# Designing a minibinder for a phage tail tube assembly chaperone

Target, a phage tail tube assembly chaperone from Limosilactobacillus: MAKVVTFKAKEVLGQDFSVMDSNRNIKKLNKCLKDIYNAMTKLDGAKNSTLMDYNEAISEQVIKGTADLLKLGKEDTDKLADMSYSEIFNFYSKTVNEFTGMTVPSVRAMEENTNAAAKDMEEDPKSDSDE

Starting binder, 87 residues in three helices: MEEEELEREIRRLRRSFRRILRRDVRLSGGSMSARELEQEALNLLDFAVLLFLAKYGKEMEEAAEALYRAMKRFIEELVEELFEEQQ

Folding the sequences together gives this model.
Amino acid sequence: MAKVVTFKAKEVLGQDFSVMDSNRNIKKLNKCLKDIYNAMTKLDGAKNSTLMDYNEAISEQVIKGTADLLKLGKEDTDKLADMSYSEIFNFYSKTVNEFTGMTVPSVRAMEENTNAAAKDMEEDPKSDSDE
Amino acid sequence: MEEEELEREIRRLRRSFRRILRRDVRLSGGSMSARELEQEALNLLDFAVLLFLAKYGKEMEEAAEALYRAMKRFIEELVEELFEEQQ
């Protein structure tokens, strides 16, 4: 069964997008990851790189890679700069997870906390009854 | 992954994040809040861990989890340390 990841960009780009785990799209994903690595490595070699420099360089590569995956034109690509870090990272990490099976720990931890909180609200307070 | 190799990666990232965050605080002139600095650092950590997974593969997910937790705690403590130094 093909894996599909949805990019929720309706507010910024006017529509949502879906990407399938085709070999071509996996290659695009891997190229983006390599480009991010190279950008970080270049900044590691510089003497005065700031956290902002790293995040700008990474954001540039993620925007470029996302536009490539979604086959966006220039106008829509420019609009990606208006999206939050959270929206872009969540898309990329979910795509990595669905296409390769690797799970990013921050996303897993966030999902576990959300699920645990929802579960506690649904269940009777068993911890109170154990007294 | 060997426990020694994971520890080496954690030490490398700690040195790098310490250098970068100290530089950011110095260059900001105090205009950046602790929460802003912490969030920006956690964003960078997300990509560092993603790249770790991409390099070493799915079999290293447990190592990536340990890396993430160690670095998250380190960042939280470092940010507190840096903002206490501004006093």
């Amino acid at each position: 069964m093909a894996k599909v990841v949805t990019f929720k960009a309706k507010e910024v780009l006017g529509q949502d997008f879906s990407v399938m785990d085709s070999n071509r799209n996996i290659k695009k994903l891997n190229k983006c990851l390599k480009d991010i690595y190279n950008a970080m490595t270049k900044l590691d070699g510089a003497k005065n790189s700031t956290l902002m420099d790293y995040n700008e360089a990474i954001s540039e590569q993620v925007i470029k890679g996302t536009a490539d995956l979604l086959k966006l034109g220039k106008e829509d690509t420019d609009k990606l700069a208006d999206m939050s870090y959270s929206e872009i990272f969540n898309f990329y990490s979910k795509t990595v997870n669905e296409f390769t099976g690797m799970t990013v720990p921050s996303v897993r931890a966030m999902e576990e906390n959300t699920n645990a909180a929802a579960k506690d609200m649904e269940e009777d307070p068993k911890s109170d009854s154990d007294e | 992954m060997e426990e020694e190799e994971l520890e080496r990666e954690i030490r490398r990232l700690r040195r790098s994040f310490r250098r970068i965050l100290r530089r950011d605080v110095r260059l900001s002139g105090g205009s950046m809040s602790a929460r802003e600095l912490e969030q920006e650092a956690l964003n960078l950590l997300d990509f560092a861990v993603l790249l770790f997974l991409a390099k070493y593969g799915k079999e290293m997910e447990e190592a990536a989890e340990a890396l993430y937790r160690a670095m998250k705690r380190f960042i939280e403590e470092l940010v507190e340390e840096l903002f206490e130094e501004q006093q």

The site includes a hydrophobic helical surface (target L33, I36, M40, Y54, I58, F89) and two loop regions, around target L51 and P105. All structures and binding outcomes here are computed, not measured. Each mutant is made from the incumbent, the best design so far, and compared with it. Mutations are always in the binder.

## Mutant 1

Q: Binder E61, in helix 3, hydrogen-bonds to the backbone of target T103 and forms a salt bridge with R108. Is E61I an upgrade?

A: No, it is a predicted downgrade, with no reliable binding pose. Isoleucine's side chain can make neither interaction, which probably explains the loss.

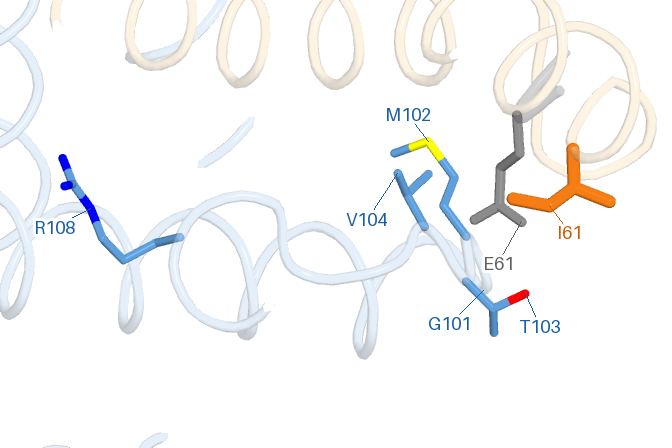
E61I near target T103 and R108, with the old side chain gray, the new one orange and target residues blue. In every panel, a dashed line is a polar contact in that particular model; the description keeps to bonds found in a majority of the models.

## Mutant 2

Q: Binder A54, in helix 2, grazes target L33 and M102. Would A54G hurt binding?

A: Yes, it is predicted to hurt, leaving the pose uncertain. Glycine removes the methyl group and may destabilize the helix.

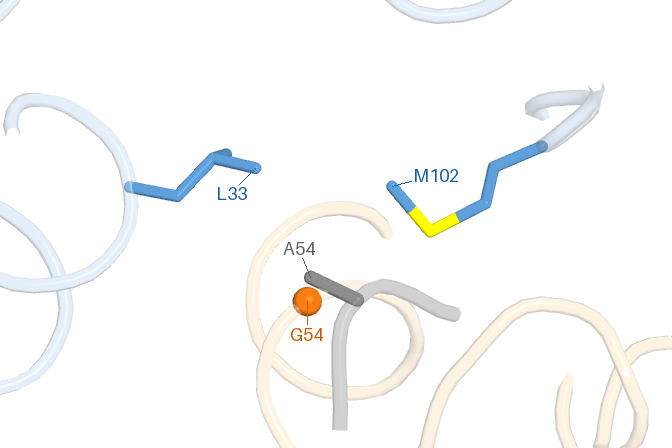
A54G near target L33 and M102.

## Mutant 3

Q: In helix 1, binder L21 and L27 brush target L51 and T50, respectively, while R23 bonds to the K47 backbone and lies along N48–T50. Binder E61 holds target T103 and R108. Gain, loss or no change from L21E+R23P+L27Y+E61N?

A: A predicted loss, without a dependable pose. A helix-breaking proline is one suspect, but no mutation is isolated.

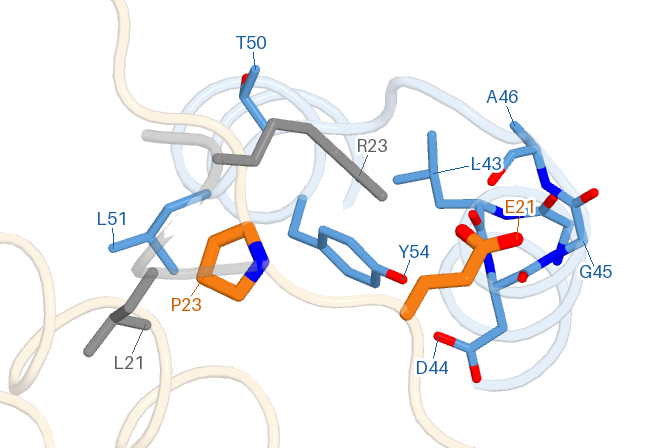
R23P and L21E, overlaid on the earlier pose near target T50 and L51.

## Mutant 4

Q: Binder R19 skims target D44. In helix 2, binder D46 meets target F89 and bonds to S106, and binder L50 rests on target L33 and V96. Binder Y68, in helix 3, covers target P105 and S106. Would you expect R19K+D46Y+L50V+Y68S to loosen the hold?

A: Yes, the modelled hold loosens and the placement becomes unclear. Shrinking binder L50 and Y68 may cost packing.

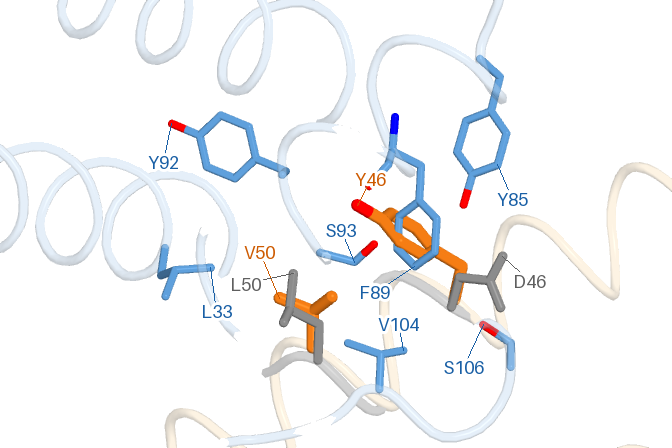
D46Y and L50V, overlaid on the earlier pose near target L33, F89 and S106.

## Mutant 5

Q: Binder R23 lines target K47–T50, and binder D46 meets target F89 and S106. In helix 3, binder A64 grazes target P105 and binder E65 pairs with target R108. Is R23A+D46P+A64P+E65A an upgrade?

A: No, it is a computed downgrade with no trustworthy pose. The prolines plausibly distort helices 2 and 3.

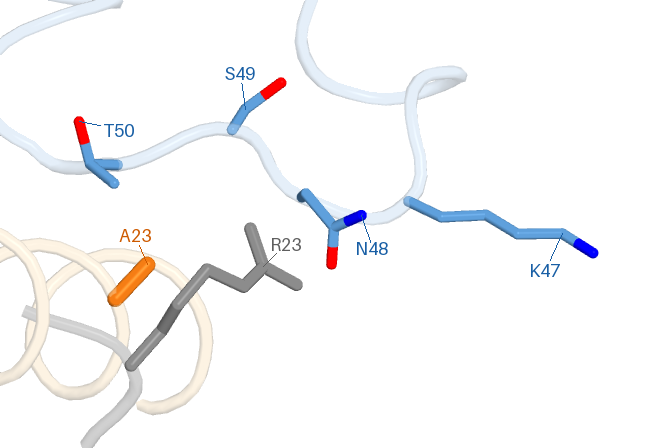
R23A, overlaid on the earlier pose near target K47–T50.

## Mutant 6

Q: Binder L50 contacts target L33 and V96. Along the target's M102–S106 stretch, binder L53 touches lightly, loop residue K58 lies on G101 and M102, and Y68 covers P105 and S106. Would L50D+L53S+K58V+Y68L hurt?

A: Yes, it is predicted to hurt, and no clear pose emerges. Aspartate among hydrophobic residues is a likely cost, though other mutations may contribute.

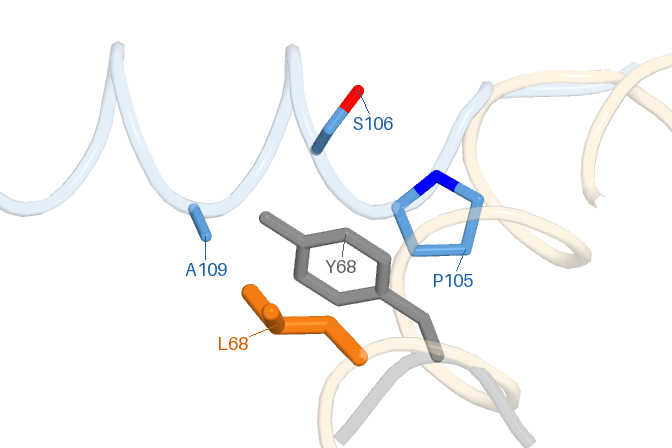
Y68L, overlaid on the earlier pose near target P105 and S106.

## Mutant 7

Q: In helix 2, binder L37 brushes target L51, binder L44 sits against target M40, L51 and Y54, and binder L51 against target L33, I36 and Y37. Binder Y68 covers target P105 and S106. Gain, loss or no change from L37F+L44R+L51M+Y68E?

A: A predicted loss, with the docking unresolved. Arginine probably suits the hydrophobic patch poorly, but blame cannot be assigned.

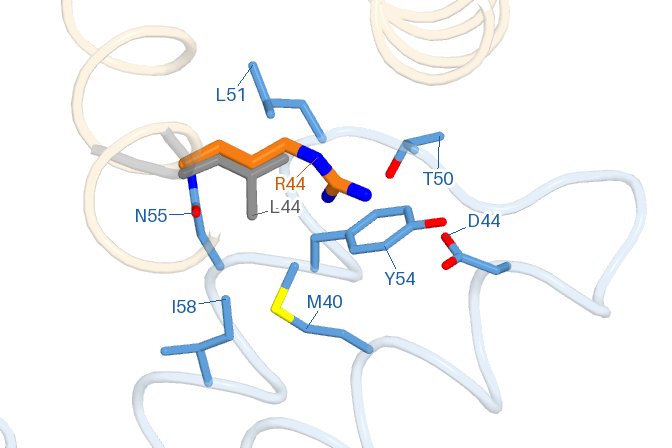
L44R, overlaid on the earlier pose near target M40, L51 and Y54.

## Mutant 8

Q: Binder R19, in helix 1, only skims target D44. Would you expect R19I to loosen the hold?

A: Yes, it is predicted to loosen, and the pose becomes doubtful. So faint a contact does not explain this.

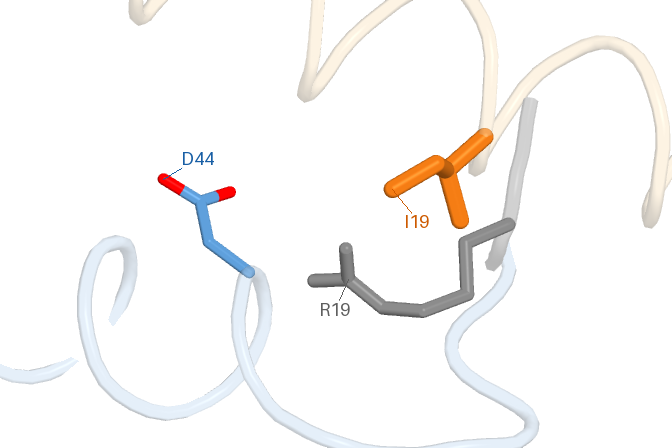
R19I near target D44.

## Mutant 9

Q: Binder E65 forms a salt bridge with target R108. Is E65Q an upgrade?

A: No, it is a predicted downgrade, lacking a settled pose. Glutamine keeps the shape but drops the charge, suggesting that the pairing matters in this design.

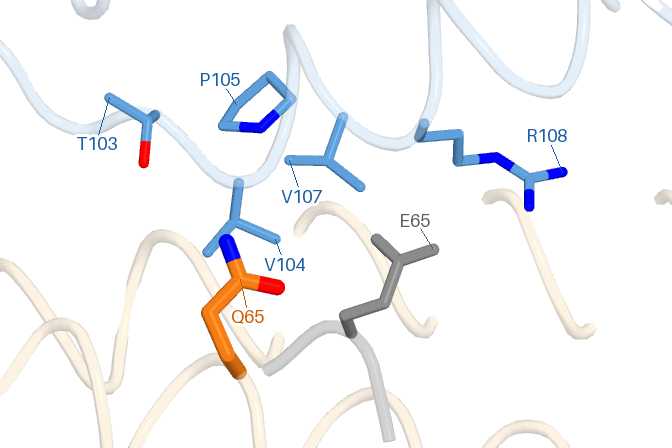
E65Q near target P105 and R108.

## Mutant 10

Q: Binder L44 nestles against target M40, L51 and Y54. Would L44M hurt?

A: Yes, binding is predicted to suffer, with no firm placement. Methionine is also hydrophobic, so leucine's branched shape may be what fits.

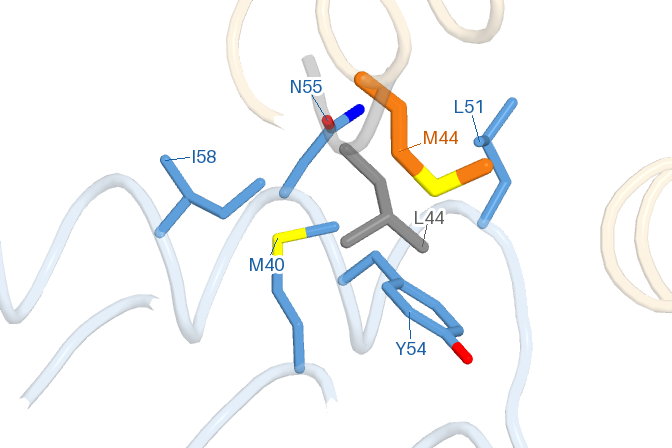
L44M near target M40, L51 and Y54.

## Mutant 11

Q: Binder K58 reaches from its loop to target G101 and M102. Gain, loss or no change from K58V?

A: A computed loss, with the pose uncertain. Valine may be too short to replace lysine's packing.

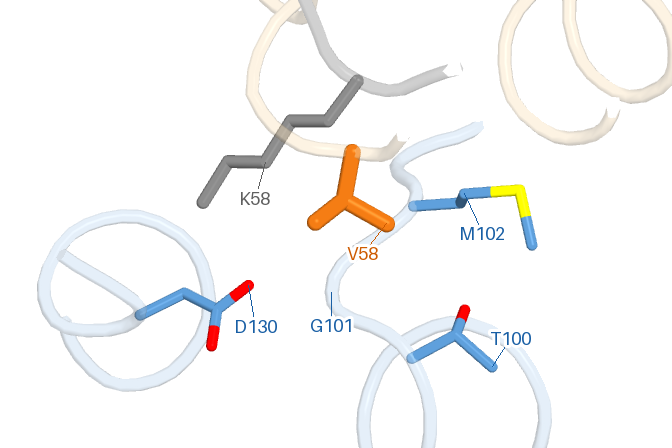
K58V near target G101 and M102.

## Mutant 12

Q: Binder S16, in helix 1, hardly reaches target D44. Would you expect S16K to loosen the hold?

A: No, the predicted hold tightens greatly, and this becomes the incumbent. Lysine packs against target D44 and forms a salt bridge with it. Its reach and complementary charge likely anchor helix 1.

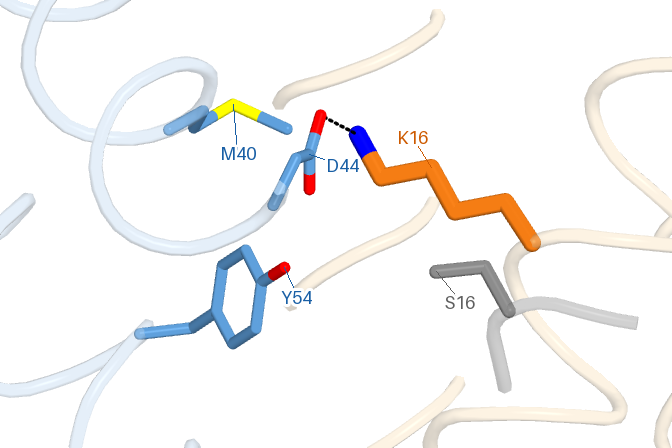
S16K near target M40, D44 and Y54.

## Mutant 13

Q: Binder D24, in helix 1, rests on target T50 and L51 and bonds to the latter's backbone. Is D24T an upgrade?

A: Yes, it is a predicted upgrade and is carried forward. Threonine keeps those contacts and adds target M52, which binder M32 now touches too. A hydroxyl for bonding and a methyl for packing seem to suit this partly hydrophobic spot.

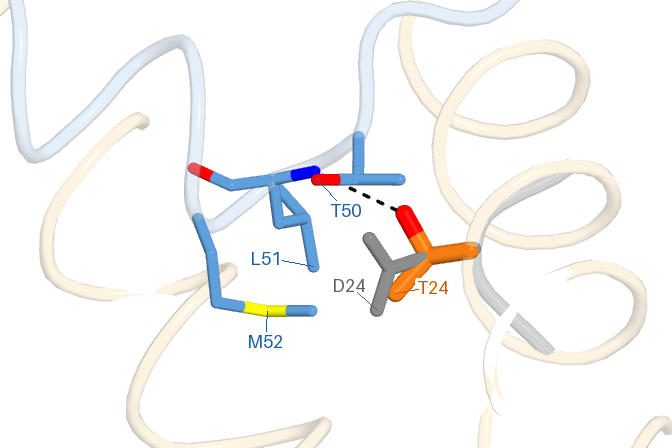
D24T near target T50, L51 and M52.

## Mutant 14

Q: In helix 2, binder E40 touches target L51 and M52 and bonds to N55, and binder N43 engages target Y85. Binder F47 contacts target I36, I58, V62, Y85 and F89, while binder A54 grazes target L33. Would E40Q+N43D+F47M+A54E hurt?

A: No, it is predicted to have little effect, so the incumbent stays. Binder Q40 preserves the contacts, D43 leaves target Y85, M47 keeps target I36, I58 and F89, and E54 touches only lightly. New packing on target V104 may offset the losses.

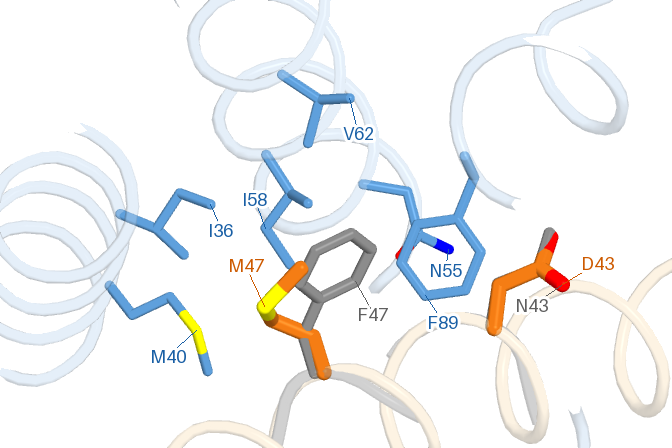
F47M and N43D near target I36, N55, I58 and F89.

## Mutant 15

Q: Binder R23 lies along target K47–S49 with backbone hydrogen bonds, and binder E40 bonds to target N55. Binder D46 now bonds to target Y85 and touches F89, while binder F47 fills the patch around target I58. Gain, loss or no change from R23E+E40Q+D46S+F47A?

A: A predicted gain, and all four mutations join the incumbent. Binder E23 keeps only target N48, Q40 still bonds to target N55, S46 retains target F89, and A47 retains target I58 and F89. Binder I20 gains target T50. The mostly reduced contacts do not explain the improvement, and no single mutation can take credit.

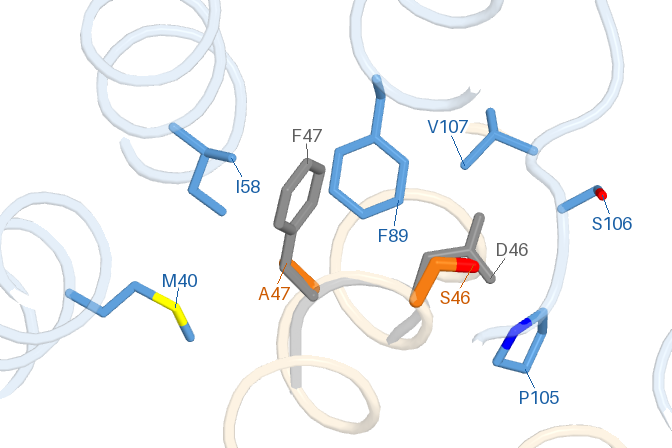
F47A and D46S near target I58, F89 and S106.

## Mutant 16

Q: Binder K16 pairs with target D44 and touches Y54, and binder L50 sits among target L33, F89, Y92 and V96. Binder K72 and E76, in helix 3, make no lasting contact. Would you expect K16Y+L50K+K72R+E76R to loosen the hold?

A: Yes, the modelled hold loosens sharply and the pose shifts. Binder Y16 trades the salt bridge for a hydrogen bond, K50 keeps only target F89, and the new arginines stay unengaged. Losing the charge pair and putting lysine into a hydrophobic pocket are both plausible causes.

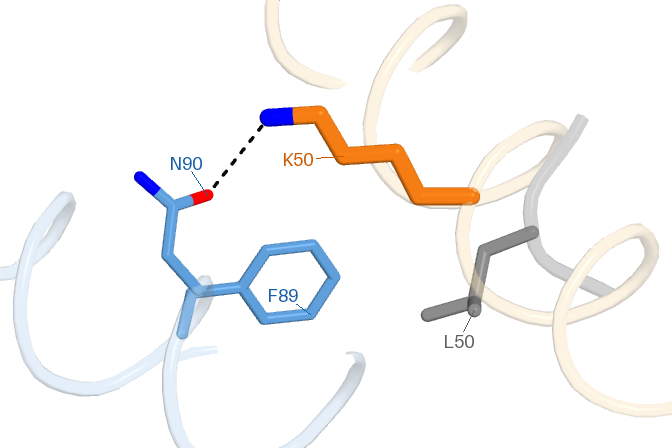
L50K near target F89 and N90.

## Mutant 17

Q: Binder L37 now packs against target L51. Is L37I an upgrade?

A: No, it is predicted to be a sideways move and is not kept. Isoleucine only grazes that leucine, suggesting that close packing here is not critical.

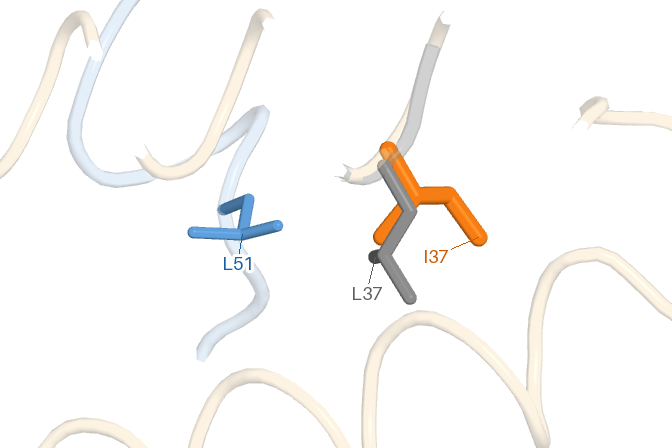
L37I near target L51.

## Mutant 18

Q: Binder R19 skims target D44 and Y54, binder L53 contacts target M102 and V104, binder Y68 covers target P105, and binder K72 has no steady partner. Would R19A+L53A+Y68F+K72Y hurt?

A: No, the prediction shows no real effect, and the incumbent stands. Binder A53 keeps both partners, F68 merely brushes target A109, and A19 and Y72 make no lasting contact. These positions appear tolerant in this background.

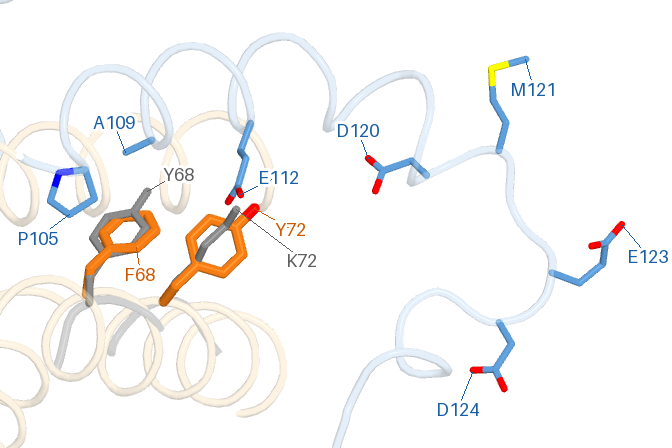
Y68F and K72Y near target P105, A109 and E112.

## Mutant 19

Q: Binder Q39, in helix 2, grazes target M110, and binder N43 rests on target Y85. Binder E61 bonds to target T103, while R69 in helix 3 has no steady partner. Gain, loss or no change from Q39E+N43Q+E61Q+R69E?

A: No predicted change, so the incumbent remains. Binder E39 and E69 are unengaged, Q43 adds target N55, and Q61 keeps the bond to the target T103 backbone. Hydrogen bonding may therefore matter more than charge at position 61.

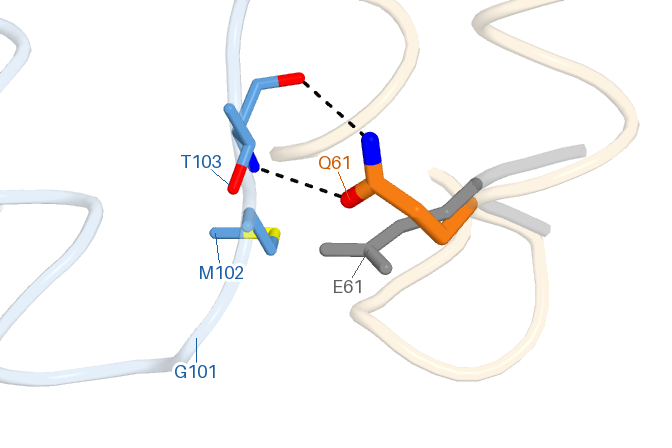
E61Q near target G101, M102 and T103.

## What this target wants

The best design comes from mutant 15, carries S16K+R23E+D24T+E40Q+D46S+F47A, and is predicted to bind far better than the start.

Final binder: MEEEELEREIRRLRRKFRRILRETVRLSGGSMSARELEQQALNLLSAAVLLFLAKYGKEMEEAAEALYRAMKRFIEELVEELFEEQQ

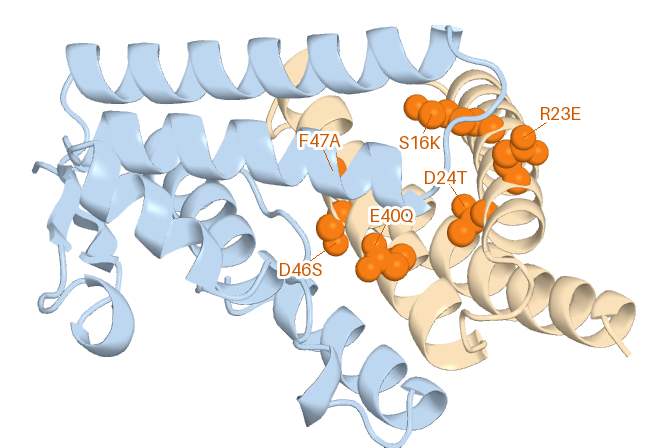
The final complex, target pale blue and binder pale orange, with side chains changed from the start as orange spheres.

The predictions most clearly favor lysine at binder position 16, pairing with target D44, and threonine at 24, bonding and packing along target T50–M52. They favor keeping binder L44 against target L51 and Y54, and binder L50 among target L33, F89, Y92 and V96. Binder I20 and L51 add hydrophobic packing.

Polar contacts complete the modelled interface: glutamine or glutamate at binder 40 for target N55, and at binder 61 for target T103. Lysine's long chain at binder 58 suits target G101 and M102. Small residues at binder 46 and 47 fit beside target F89, though they are favored only as part of a combination.

The predictions argue against glycine at binder 54, methionine at 44, valine at 58, isoleucine at 19 or 61, and glutamine at 65, all tested on the starting design. On weaker evidence from combined mutations, they also disfavor prolines within helices and charges at binder 44 or 50.